# Mutating a minibinder against a Pseudomonas Mu transposase domain-containing protein

Target sequence: MTQTYPKSRTSRFLELDYPALKPLPEQRYSYSQWVYQVRVGSDYHVGFEEHSYSVPYHFANLLVDLRVRDDWLEILHQRRVIGSHKLNRQRGSSTLREHLAPNHSHFQDSQPEALMVWAETIGLETLRFVKDNLNLRKDFATGLKAVIGLKRDVRNGAISPSRLESACGYANSLKVLSSERLRSILRNESDLRPSYQRSAPLVEHANIRGAEYYASQGDEPL

Starting binder, 63 residues: MPPPPLSREEFMNVLSTLYYGPHKDSPTVQEMKEKYADQMPEIYEILLDLYDGDEEYLKEALQ

The predicted pose of the binder on its target:
């Protein structure tokens, strides 16, 4: 015995959905709450009850409908579900990665913590250079820009990881934070020509600390 | 008079908001550009790098 639903006929009757009206239930069915004609922000998010939810970025500035049922929010455009989110009643936003424009993935990898993880994969001298640029510069934006640029140039093959590690070691030994100085080291290969190790005869004899005896010798400075 | 630099947390929050786009409870792009006008040159350069040099996309996003 087969039960056929009458809905096989596509109804041409437009029946207004009155969310406040509840039919007398003969069978269990789920209730839906609708919000119609919601404009998607230029940020490709829609708001519902103090929380923002992403939609695919193509739908920015378009009108969508929201359907809330169970603990889910569904976002519809022209009767098609274009996004689904679990309801969140806290202030903030829910952003699905697949909704982002194709070139937006770099932001997560450009957080200071992620940059330091990346730098450690290059080497400990690179990690130190990156940490100092992110933590010790007076202007955080300058440091962040410098590190993001280095990561881009390694990703693009303009700087090899081993060259970066070596150049950062040299820059660190000179206490240099400047990205321009680091790039000069890379260009000139200054790190590949070991600086003179002034023979540590002063170091071997400098268990005496007197601010480097030769600096106070009083020899003619010219 | 030179403006004070933003803190790390403030700068990353501004950058995040402009990168992903403001939400309904945040300032608009224009309000952000006005409030942080002194930092916008640096923010623009960072965002451009994050968009792989796509200036046309960045200009549209920051209208």

Binder helix 1 lies against target F107, P112 and F140, while helix 2 runs along target A141, K145, I148 and R152. All structures and binding effects described here are computed, not measured. Each round is compared with the template, the best design so far.

## Round 1

E42→P + Y51→N + Y57→A ranks lower than the starting design. In helix 2, proline still touches target A141 but cannot make glutamate's hydrogen bond to T142. Binder Y51 (helix 2) gives up a faint contact with target N103, and Y57 (helix 3) its packing on A101. The pose shifts, and no single mutation can be blamed.

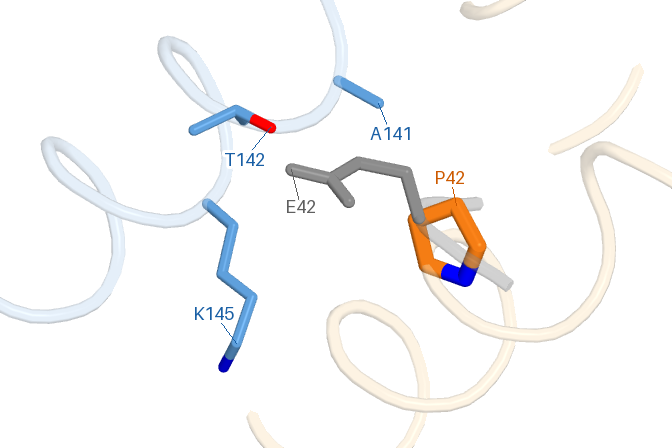
E42→P near target A141, T142 and K145, with the old side chain gray, the new one orange and target residues blue. Only one of the repeated predictions is pictured each time, with dashes for its possible hydrogen bonds; the text goes by what most predictions agree on, which may be fewer bonds.

## Round 2

With G21→F + H23→F + L50→A, computed binding goes down. In a shifted pose, the new loop phenylalanines reach target G83, W72, S84 and L96. However, alanine in helix 2 retains only target I148, where leucine also covered H106 and F107. That loss may outweigh the gains.

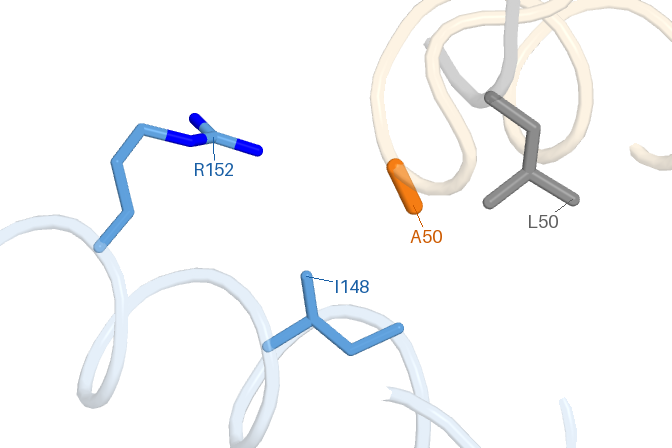
L50→A beside target I148 and R152, with the old binder laid onto the new pose.

## Round 3

L15→E is a far poorer predicted binder, with no reliable pose. The helix 1 leucine rests against target F107, and burying a charge beside that aromatic ring is probably costly.

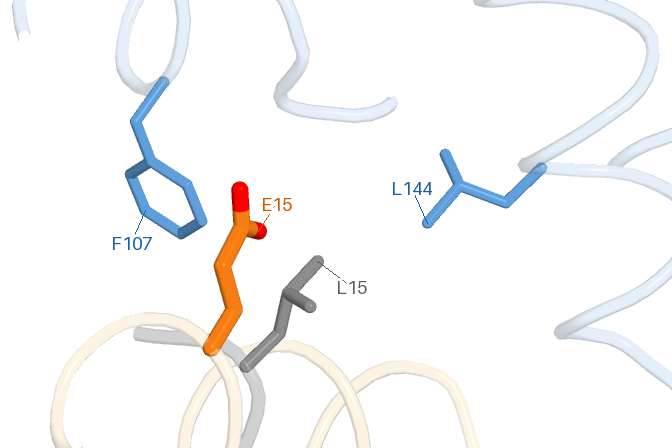
L15→E near target F107 and L144, with the variant placed in the template's pose.

## Round 4

Predicted binding is weaker for Y19→L + K24→R + E45→V. Leucine in helix 1 keeps target F107 but loses tyrosine's hydrogen bonds to the N103 and H104 backbone. Valine in helix 2 touches target K145 without the salt bridge, and loop position 24 stays off the target. The pose moves, and either polar loss could contribute.

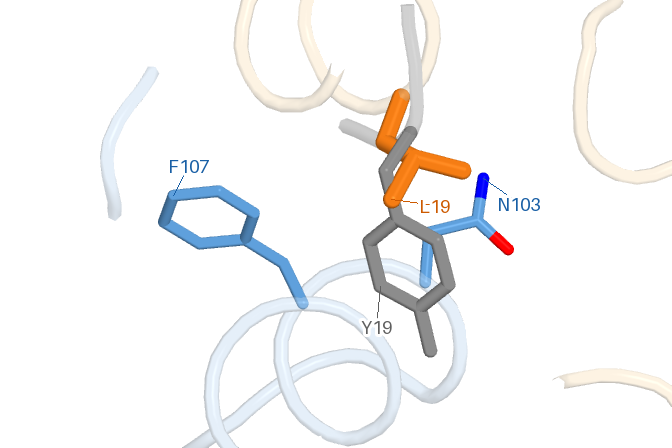
Y19→L beside target N103 and F107, with the old binder overlaid on the new pose.

## Round 5

L15→F ranks lower. The ring reaches target L144 as well as F107, but the binder shifts: its M12, E45 and D49 lose packing on target Q111, K145 and I148, respectively. The extra bulk appears to disturb the surrounding fit.

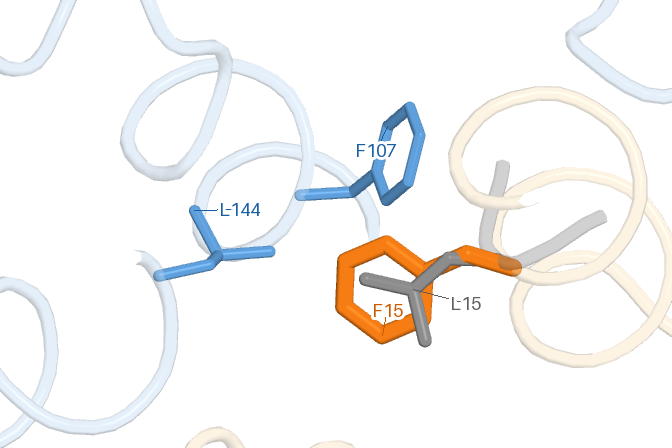
L15→F with target F107 and L144, the old binder laid onto the new pose.

## Round 6

Computed binding goes down sharply with D54→L, and no dependable pose emerges. This loop aspartate has no lasting target contact, so the interface offers no explanation. It may support the binder's own turn into helix 3.

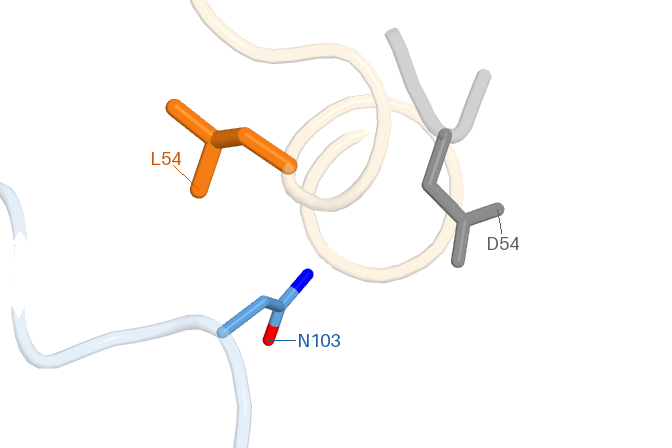
D54→L and target N103, with the variant placed in the template's pose.

## Round 7

R8→G + L15→Y + D52→H ranks far lower and cannot be placed with confidence. Glycine removes a helix 1 side chain that packed on target P112 and F140, paired with E113 and hydrogen-bonded to N135. Tyrosine adds bulk by target F107, and histidine removes the loop charge that paired with R155. Their separate effects are unresolved.

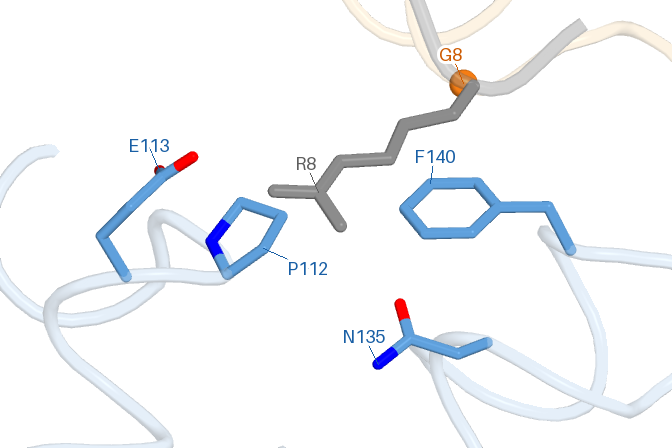
R8→G near target P112, E113, N135 and F140, shown in the template's pose.

## Round 8

Predicted binding is much weaker with Y19→F + P22→I + E45→H, and the pose is uncertain. Phenylalanine lacks the hydroxyl to bond with the target backbone at N103 and H104, and histidine removes the acid facing K145. Binder P22 has no steady target contact but may shape its loop. Any of these could matter.

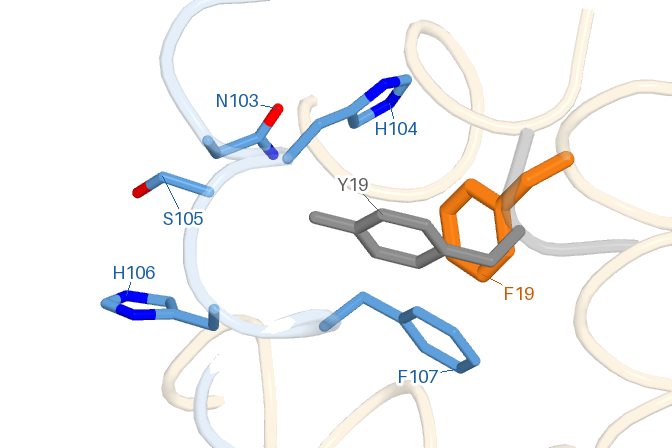
Y19→F near target N103, H104 and F107, shown in the template's pose.

## Round 9

R8→K + S16→E + G21→N ranks higher and becomes the template. Lysine keeps target P112, F140 and N135 but loses the E113 salt bridge. Glutamate in helix 1 stays against target F107 and pairs with R80. The loop asparagine hydrogen-bonds to target G83 and S84, where glycine made no steady contact.

The pose shifts, bringing binder N13 to target R80 and Y20 to P56, while binder E42 loses its bond to T142. The new polar links to the target's strands plausibly help, although no mutation is tested alone.

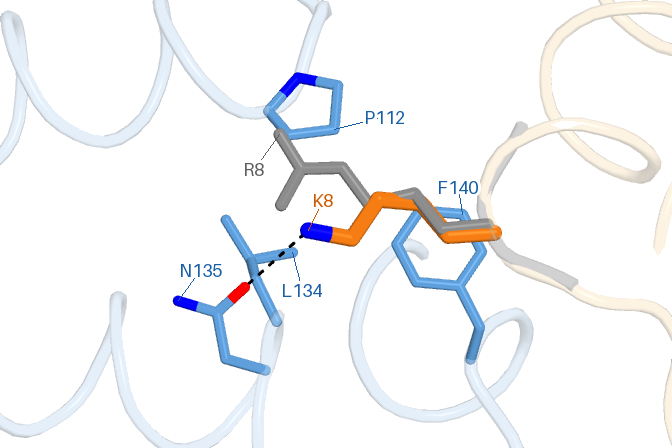
R8→K with target P112, N135 and F140, the old binder laid onto the new pose.

## Round 10

L15→Q + Y19→F + E45→R is a much poorer predicted binder than the new template, with no trustworthy pose. Glutamine puts a polar group by target F107, phenylalanine cannot hydrogen-bond to the N103 backbone, and arginine brings a like charge to K145. Each is a plausible liability.

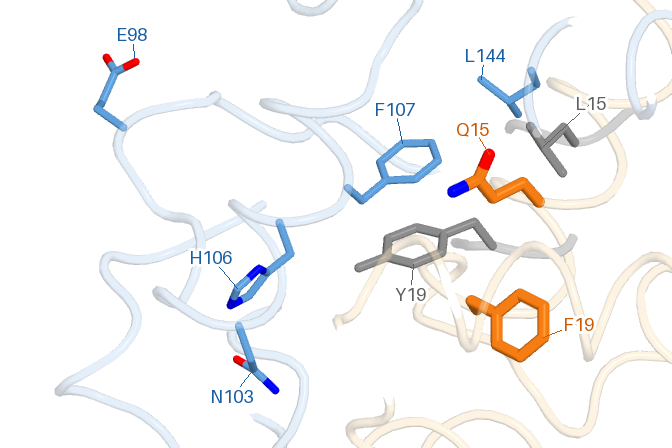
Y19→F and L15→Q with target E98, N103, F107 and L144.

## Round 11

Y20→R ranks far lower, leaving the pose undetermined. This helix 1 tyrosine nestles among target P56, E98, H99, H104 and F107, with hydrogen bonds to H99, H104 and Q108. A flexible, charged arginine probably cannot replace the ring there.

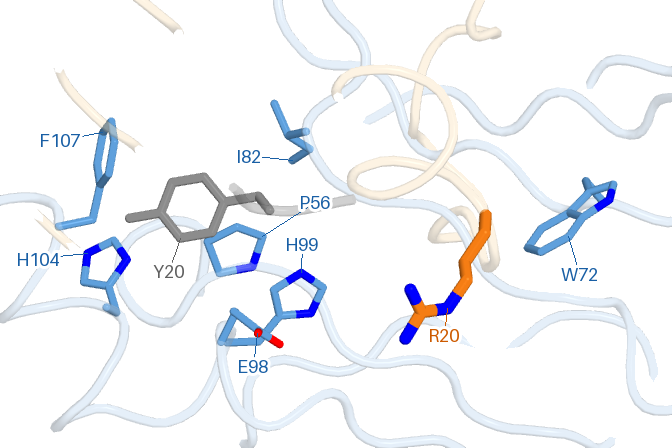
Y20→R among target P56, E98, H99, H104 and F107, shown in the template's pose.

## Round 12

With Y57→L, computed binding goes down steeply. The helix 3 tyrosine lies against target R97 and E98 and hydrogen-bonds to E98, whereas leucine only grazes R97. Contacts elsewhere also rearrange. Tyrosine's reach and hydroxyl seem suited to this polar patch.

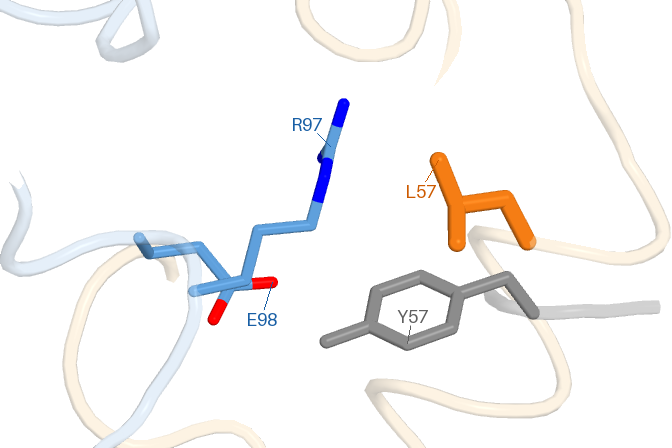
Y57→L beside target R97 and E98.

## Round 13

Y20→F gives weaker predicted binding. The ring keeps target P56, F107 and the backbone bond to H99, and picks up H58 and I82. It loses packing on E98, H99 and H104, along with the hydrogen bonds to H104 and Q108. Taken with arginine, this suggests that the ring seats the residue and the hydroxyl refines the fit.

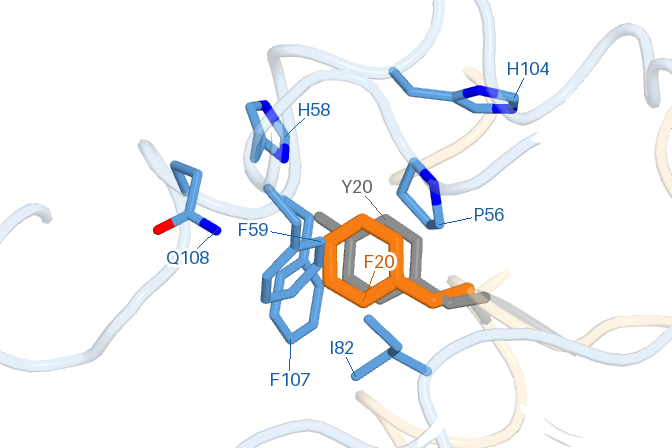
Y20→F among target P56, H58, I82, H104, F107 and Q108.

## Round 14

T28→E ranks about level with the template and is not kept. Early in helix 2, glutamate gains a salt bridge to target R69 but trades threonine's side-chain bond to E74 for a like-charge approach. The effects may cancel.

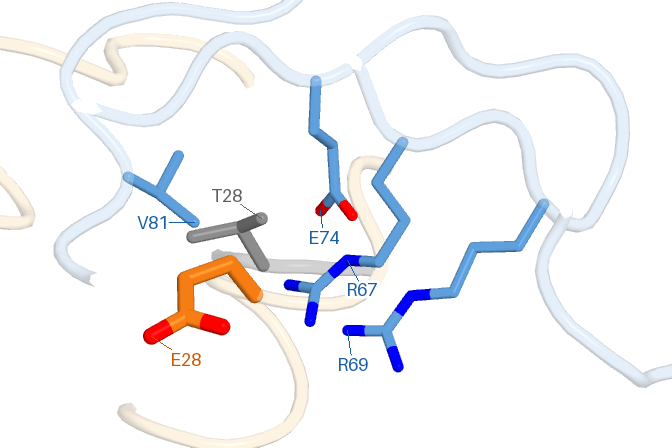
T28→E with target R69, E74 and V81.

## Round 15

Predicted binding is stronger with E42→I, which joins the template. The helix 2 glutamate touched target A141 but sat close to the acidic D139. Isoleucine packs against A141, T142 and K145. Broader packing and relief of repulsion probably both help, even though binder Y20 loses its bond to target H104.

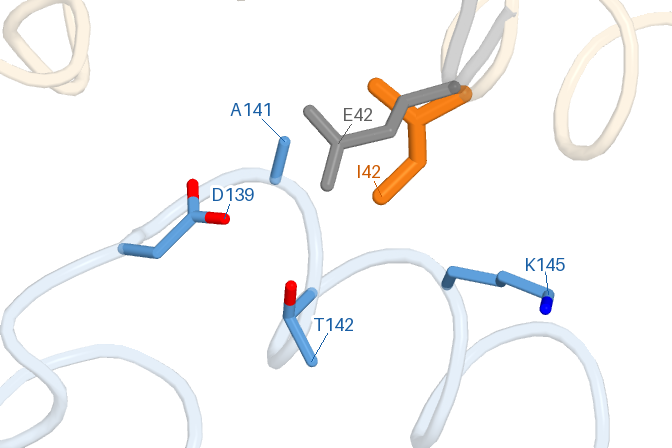
E42→I beside target D139, A141, T142 and K145.

## Round 16

D52→S leaves computed binding essentially unchanged, and the template stays. The loop serine gives up aspartate's salt bridge to target R155, which suggests that this pair contributes little.

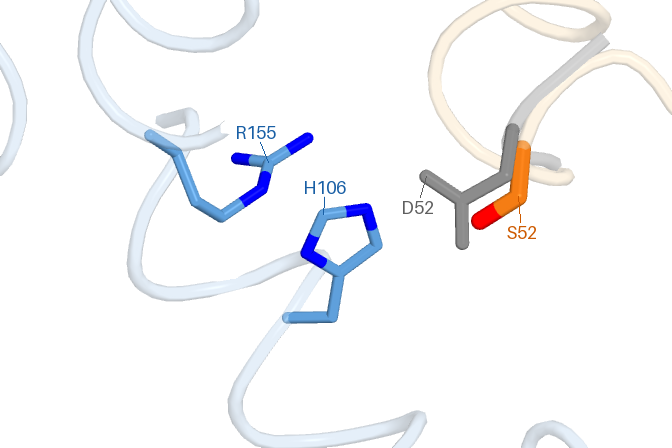
D52→S near target H106 and R155.

## The best design and what the target favors

The best design carries R8→K + S16→E + G21→N + E42→I. It ranks far higher than the start, and its interface is modelled with confidence.

Final sequence: MPPPPLSKEEFMNVLETLYYNPHKDSPTVQEMKEKYADQMPIIYEILLDLYDGDEEYLKEALQ

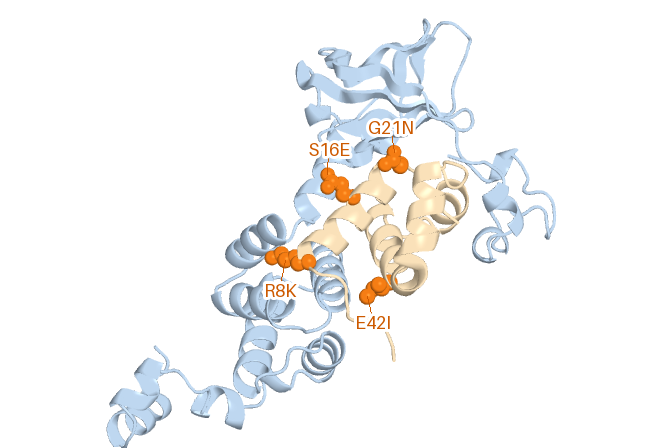
The final complex, with the target pale blue, the binder pale orange and side chains that differ from the start as orange spheres.

The predictions favor a nonpolar core, with binder F11, M12, L15, I46 and L50 covering target F107, F140 and L144. Leucine suits position 15, where both glutamate and phenylalanine rank lower. Isoleucine suits position 42 better than an acid near target D139.

Tyrosine is favored at binder positions 20 and 57, where it combines packing with hydrogen bonding around target E98 and Q108. Binder Y19 and E45 also look worth keeping, although they were changed only in combinations. Binder K8, E16 and N21 are favored as a set, bonding to target N135, R80 and S84, respectively.

Salt bridges alone are a poor guide, since adding one at binder position 28 or removing one at 52 makes little predicted difference. The predictions argue against charge at position 15, arginine at 20, leucine at 57, and leucine in place of D54, even though that aspartate has no steady contact with the target.